# A minibinder and its interface with a VbhA domain protein

The starting design was a 93-residue minibinder that laid its β-sheet against the helices and N-terminal strand of its target, an antitoxin VbhA domain-containing protein from Cyanophyceae.

Target sequence, possibly a single domain: MKVEHPNELPITEAEAKELEHLKKTIERAIEDGVITRAEFETIKGSIFRQGIISASQLNREISLYRQLVADKLGTGEIFAEPPQ

Starting binder: MARRRRRRKHPRPFGFSWLRIENFNGNIVDLLVLVDIEGDYEEYFFLLEQFDARTGITTPREFDELEDIEREIRKLPPDVRRVLLREIDYVLQ

Structure prediction before any mutation:
């Protein structure tokens, strides 16, 4: 039995386009240093959208979210807006 | 002063892992685990993909509740089950 944490698999053109769209959405959301609840919901809705999604593409999108949002919240580079 | 035994069990309120298990018969199990904790709210996402080497078919199953994926994992062979549950525990601690 072989156990591993897989790395990146070859990306399709459609997957690359979706990833670039997600990146731009996140960058706009965090541009002013504050991310709103509505922006969180939009970003997560894009990542967990209905339809066929590969484990590889989901891994890419979650890793991007971690890098641009979660890690920066943890370091204090950006802040979450309280619920309204 | 060195603090060798001080380790964070859970590095942050965000946890994520992708684990792959390949059996000797060519069957593959992929587990993707996400936990995102925002204040008092926890969001879970689990993806279990099973590749059957006999048919060449990959079957994805998504779960948003821990108990549901644990129930499905307990149906798997004991050595696969142990590895998957350990990974989930590691991500969620």
């Amino acid at each position: 039995m072989k156990v591993e944490h897989p790395n990146e698999l070859p990306i399709t053109e459609a997957e690359a386009k979706e990833l670039e769209h997600l990146k731009k959405t996140i960058e706009r959301a965090i541009e002013d240093g504050v991310i709103t609840r509505a922006e969180f919901e939009t970003i997560k809705g894009s990542i967990f959208r209905q339809g066929i999604i590969s484990a590889s593409q989901l891994n890419r999108e979650i890793s991007l979210y971690r890098q641009l949002v979660a890690d920066k919240l943890g370091t204090g580079e950006i802040f979450a807006e309280p619920p309204q | 002063m060195a603090r060798r035994r001080r380790r964070r069990k859970h590095p942050r309120p965000f946890g994520f892992s992708w684990l792959r298990i390949e059996n000797f018969n060519g069957n593959i199990v992929d587990l993707l685990v996400l936990v995102d904790i925002e204040g008092d709210y926890e969001e879970y996402f689990f993806l279990l993909e099973q590749f059957d080497a006999r048919t060449g078919i990959t079957t994805p199953r998504e779960f948003d509740e821990l108990e549901d994926i644990e129930r499905e994992i307990r149906k798997l062979p004991p050595d696969v089950r142990r590895v998957l549950l350990r990974e989930i525990d590691y991500v969620l601690q």

All structures and outcomes here were predicted rather than measured, and real binding may differ.

The binder's second strand paired with target K2 and E4 through backbone hydrogen bonds, while its F14, F16 and W18 reached the helical surface. The third and fourth strands covered target F48, L58 and I62, with salt bridges to target R37 and K44 alongside.

## The sheet face and paired strand

The first mutant changed L to Q at position 47, a fourth-strand site resting on target A55. Computed binding went down. No reliable pose emerged, but a polar amide may have suited that small nonpolar contact poorly.

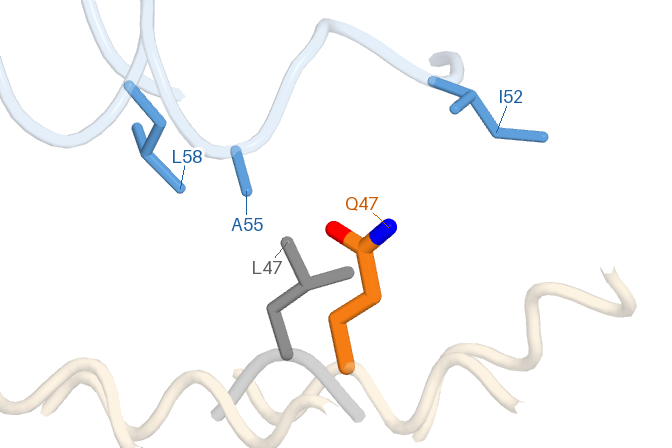
L to Q at position 47 near target I52, A55 and L58, with the old side chain gray, the new one orange and target residues blue. The close-ups each come from a single predicted structure, whose polar contacts are dashed; some don't hold up in repeat predictions, and the text doesn't count them.

The next combined L to R at position 19, L to P at 32, L to Y at 34 and L to K at 47. These leucines had touched target V3, H5, F48, A55, L58, N59 and I62. Computed binding fell sharply, leaving the pose uncertain. Charges on nonpolar surfaces and a strand-disrupting proline were both plausible causes.

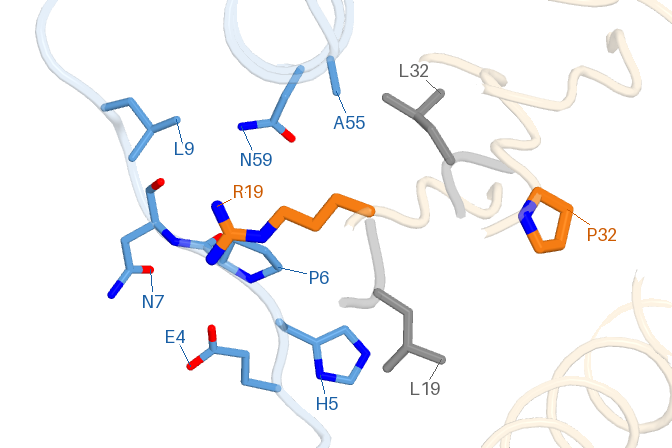
L to R at position 19 and L to P at 32, overlaid on the earlier pose near target H5 and N59.

R to Y at position 20 replaced a residue that paired its backbone with target E4 and lay against E4 and P6. It was predicted to impair binding. The placement was unclear, though losing a positive charge beside the glutamate may have mattered.

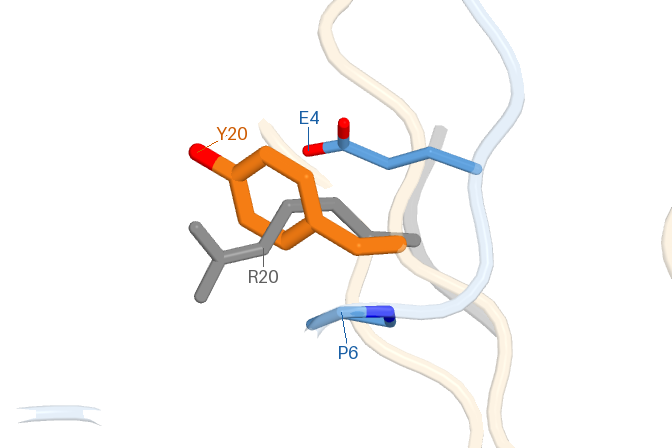
R to Y at position 20, overlaid on the earlier pose beside target E4 and P6.

R to F at position 20 put a ring without a hydroxyl in place of the same arginine. Computed binding dropped, again without a dependable pose, suggesting that a flexible, positive side chain suited this site better than a ring.

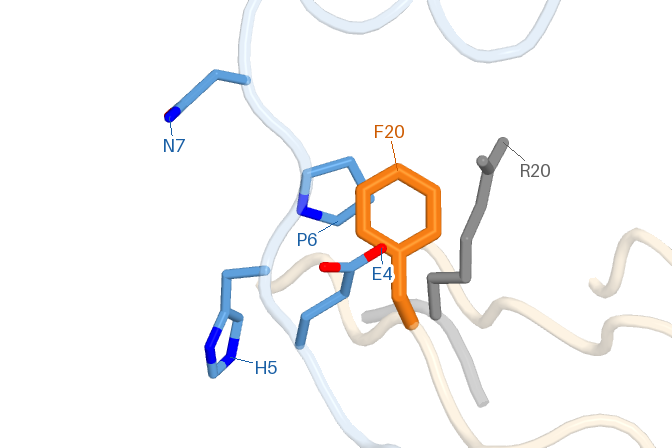
R to F at position 20, overlaid on the earlier pose beside target E4 through N7.

## The aromatic residues of the second strand

F to S at position 14 came with N to K at 23 and E to Q at 87. Binder F14 had covered target I62, Y65, R66 and A70, while N23 grazed target M1 and E87 hydrogen-bonded to target H5. The set was predicted to impair binding. With no trustworthy pose, the cause remained open.

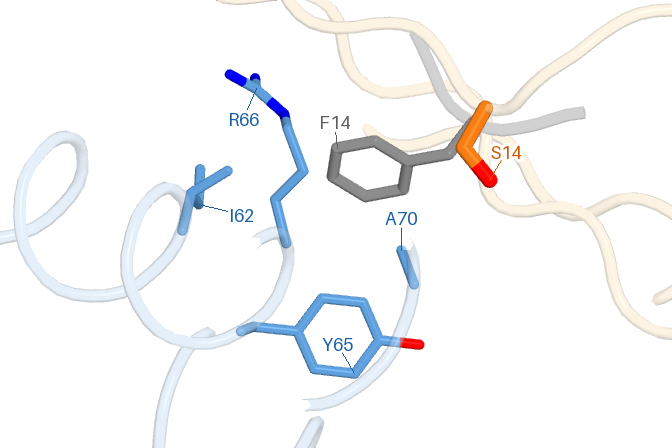
F to S at position 14 among target I62, Y65, R66 and A70.

W to Y at position 18 altered the ring lying between target P6 and L9 and the helical A55, S56 and N59. Computed binding went up greatly, and this mutant became the current lead. Tyrosine kept the same partners, while binder R20 gained target L9 and binder L32 gained target I62. The smaller ring probably let the surrounding sheet settle closer.

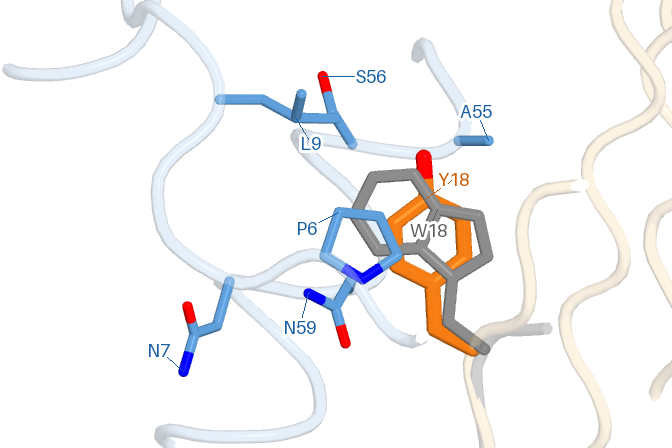
W to Y at position 18 among target P6, L9, A55, S56 and N59.

Y to W at position 18, in that same niche, was then joined by D to V at 79 and V to M at 80, second-helix sites that touched and grazed target M1, respectively. Computed binding went down steeply, with no clear pose. Restoring tryptophan likely contributed, given the preceding comparison.

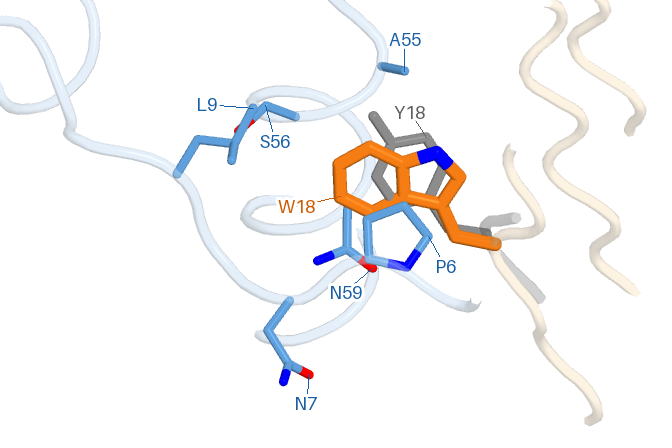
Y to W at position 18 among target P6, L9, A55 and N59.

Another mutant carried Y to F at position 18, L to I at 19 and F to N at 45. Beyond the tyrosine's niche, L19 had contacted target V3 and H5, and F45 target F48 and L58. These replacements were predicted to impair binding severely, and the pose was unresolved. Losing the hydroxyl, reshaping position 19 or removing nonpolar cover could each have contributed.

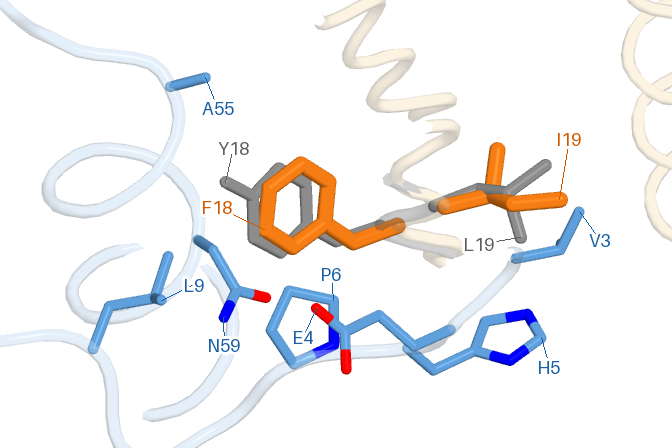
Y to F at position 18 and L to I at 19, overlaid on the earlier pose near target V3, H5, P6 and N59.

F to S at position 14 returned with L to Y at 34 and E to G at 62. F14 had covered the patch around target Y65, L34 touched target F48 and I62, and E62 had no regular partner. Computed binding held about level, so the current lead stayed. S14 hydrogen-bonded to target R66, which Y34 also reached, perhaps offsetting the missing ring.

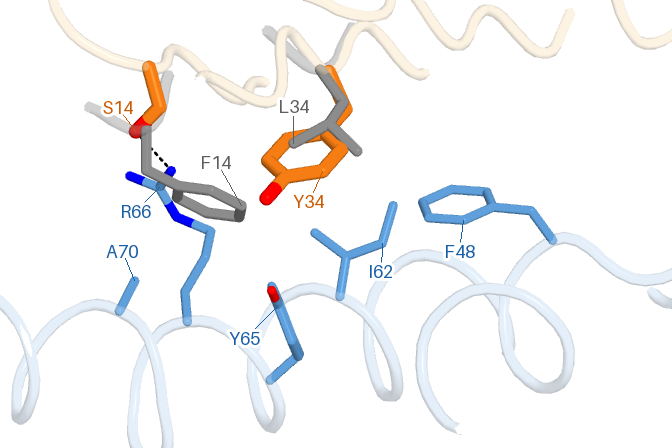
L to Y at position 34 and F to S at 14 near target F48, I62, Y65 and R66.

F to S at position 14 was next combined with F to L at 16, E to R at 22 and R to N at 74. Beside F14, F16 had contacted target N59, I62 and R66; E22 paired with target K2, and R74 had no lasting contact. Computed binding declined. S14 only brushed target R66 and L16 lost target N59, while R22 kept the pairing. Removing both rings may have left the helix too thinly covered.

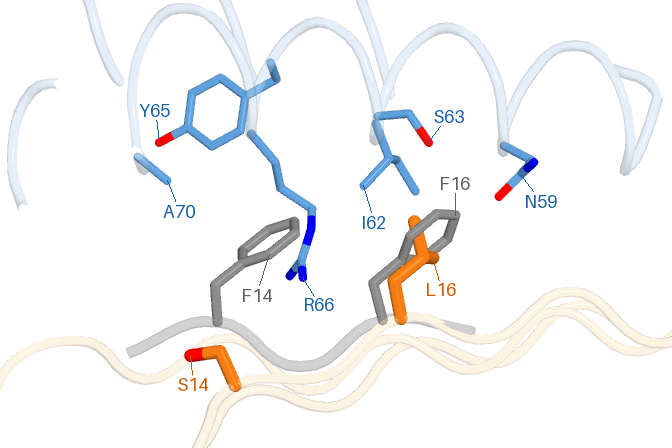
F to L at position 16 and F to S at 14 near target N59, I62, Y65 and R66.

## The strand edge and the helical patch

N to A at position 23 changed a second-strand residue with no persistent target contact in the current lead. Computed binding was essentially unchanged, and the replacement was not kept. Alanine found no partner either, consistent with a peripheral site.

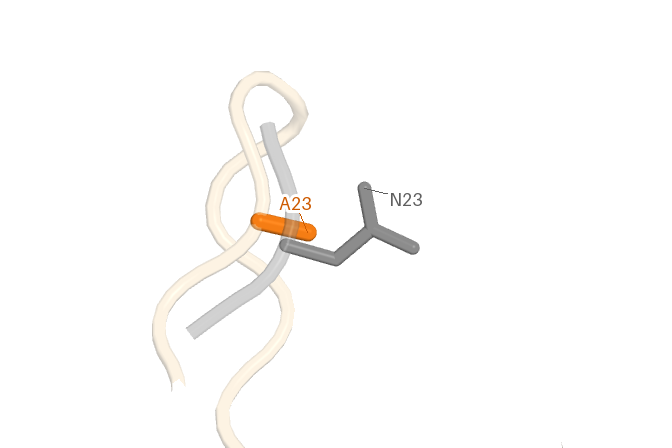
N to A at position 23, with no target residue near enough to draw.

The following mutant made F to L at position 16, L to Y at 34, D to E at 36 and F to Y at 45. D36 had formed a salt bridge with target K44, and the others covered the surface around target F48, L58 and I62. Computed binding fell heavily. No firm pose explained why, although burying new hydroxyls could have been costly.

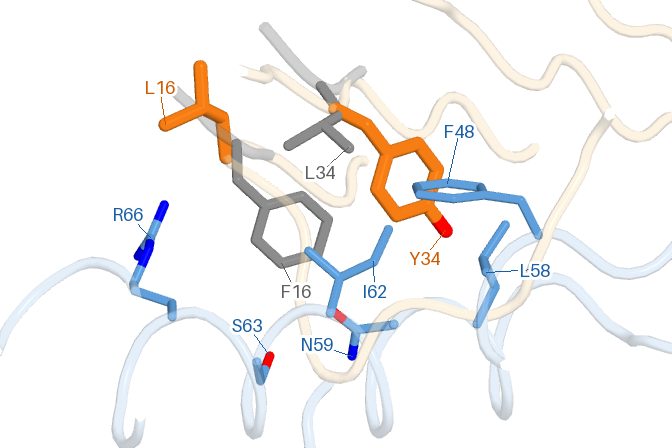
F to L at position 16 and L to Y at 34, overlaid on the earlier pose near target F48, L58 and I62.

D to E at position 36, opposite target K44, also appeared with E to T at 22 and E to T at 62. E22 had paired with target K2 close to the like-charged target E4, while E62 lacked a partner. This mutant was predicted to improve binding and became the current lead. T22 kept the pairing, E36 kept the salt bridge and added a hydrogen bond to target Y65, and T62 grazed target I53, which binder P60 now contacted. Reduced repulsion and longer reach may both have helped.

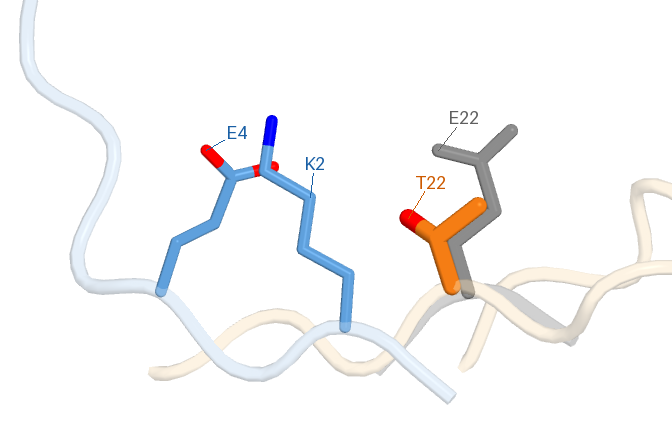
E to T at position 22 beside target K2 and E4.

F to I at position 16, R to K at 20 and I to S at 21 all altered the second strand. F16 had touched target N59 and I62, R20 target E4, P6 and L9, and I21 target M1. A large drop in computed binding followed, without a credible pose. Thinner packing along the strand was a possible reason.

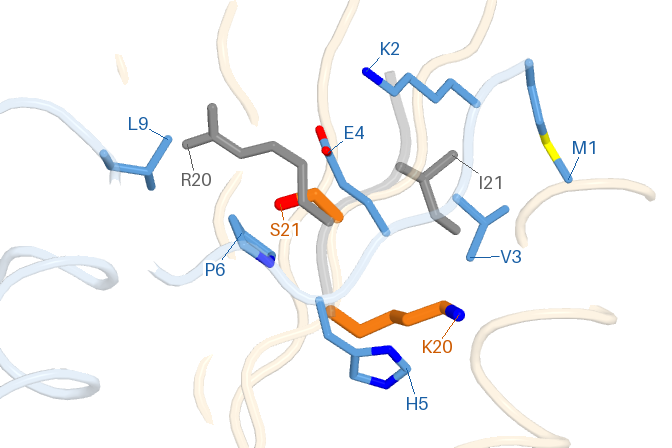
R to K at position 20 and I to S at 21, overlaid on the earlier pose near target M1, E4, P6 and L9.

Next came M to L at position 1, F to L at 16, L to Y at 34 and P to V at 60. Binder M1, in a loop, had no stable contact; F16 touched target N59 and I62, L34 target F48 and I62, and P60 target I53. Computed binding went up, making this the current lead. L1 settled against target K44 and F48, and Y34 added a hydrogen bond to target K44. L16 retained target I62, and V60 target I53. Fuller coverage around target K44 and F48 may have helped, though no replacement was tested alone.

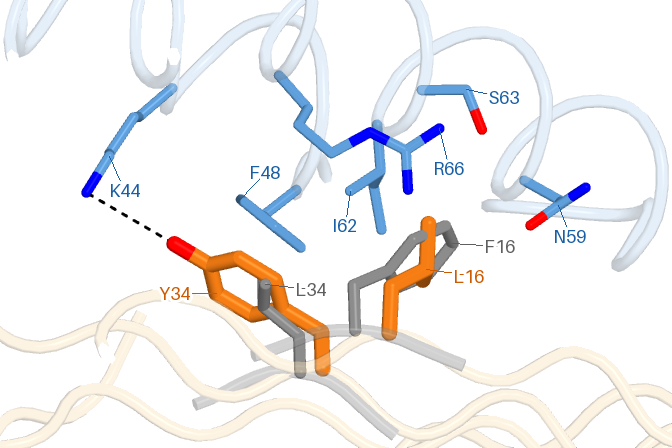
F to L at position 16 and L to Y at 34 near target K44, F48, N59 and I62.

F to L at position 14 was grouped with L to F at 19, I to R at 21 and E to Y at 38. F14 had covered the target Y65 patch, L19 and I21 lay on the target's N-terminal segment, and E38 skimmed target K44. The combination was predicted to impair binding greatly. Its pose was doubtful, but extra bulk and charge might have disturbed the strand pairing.

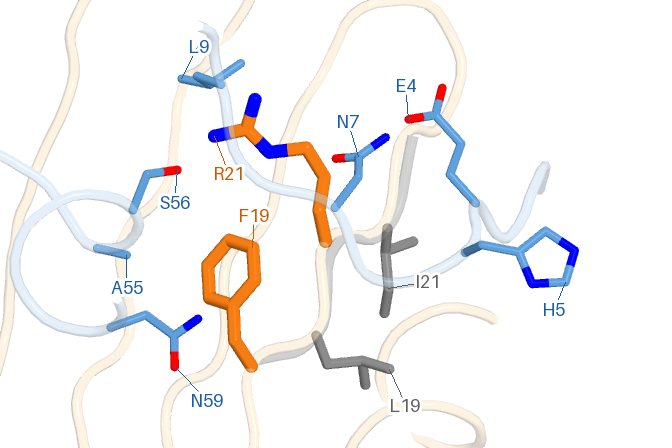
L to F at position 19 and I to R at 21, with target E4, H5, L9 and N59.

F to W at position 14 accompanied Y to A at 18, T to L at 22 and D to I at 30. The old residues had met the target's Y65 patch, P6 niche, K2 backbone and A55, respectively. Computed binding dropped sharply. The binder shifted: W14 met target K44, I47, F48 and Y65, A18 lost contact, and L22 touched target V3 instead of pairing with K2, while I30 stayed on target A55. Losing the tyrosine anchor may have allowed the slide.

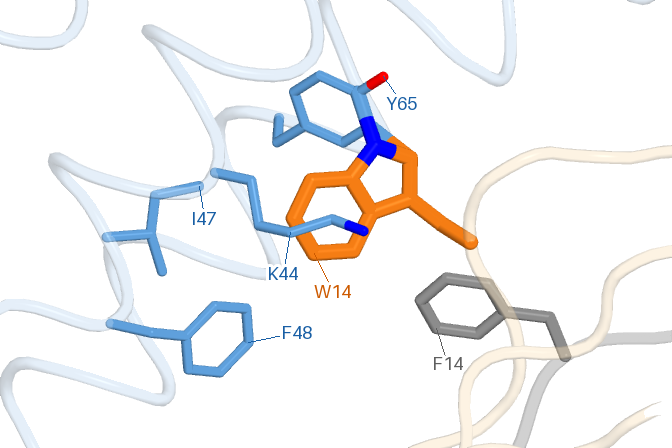
F to W at position 14 near target K44, I47, F48 and Y65, with the old binder overlaid on the new pose.

## What the target surface favored

The best design overall carried L1, L16, Y18, T22, Y34, E36, V60 and T62, and its computed binding was far better than the start's.

Final binder: LARRRRRRKHPRPFGLSYLRITNFNGNIVDLLVYVEIEGDYEEYFFLLEQFDARTGITTVRTFDELEDIEREIRKLPPDVRRVLLREIDYVLQ

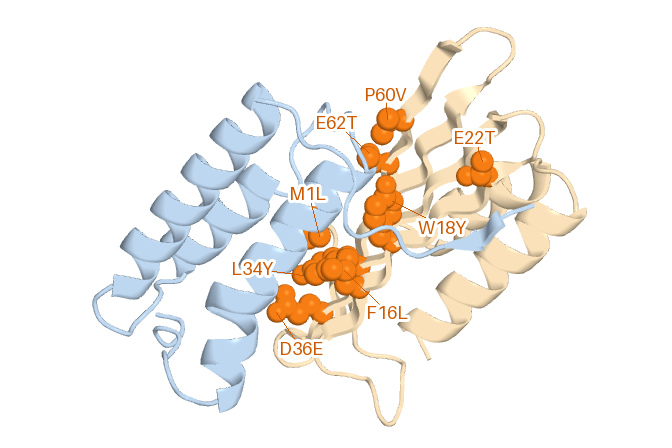
The final complex, with the target pale blue, the binder pale orange and side chains that differ from the start as orange spheres.

The predictions favored a binder strand paired with target K2 and E4, with arginine at position 20 and, within a combined change, neutral threonine at 22. The clearest preference was tyrosine over tryptophan at 18. Nonpolar binder residues at 14, 16, 32, 45 and 47 covered the helical face, while those at 19 and 21 covered the target's N-terminal segment. Binder Y34 and E36 supplied polar contacts around target K44 and Y65, although both also appeared in mutants that fared poorly.

The predictions disfavored aromatic rings at position 20 and glutamine at 47. Less directly, combined replacements argued against proline within the sheet, charges at 19 or 21, and loss of the ring at 18.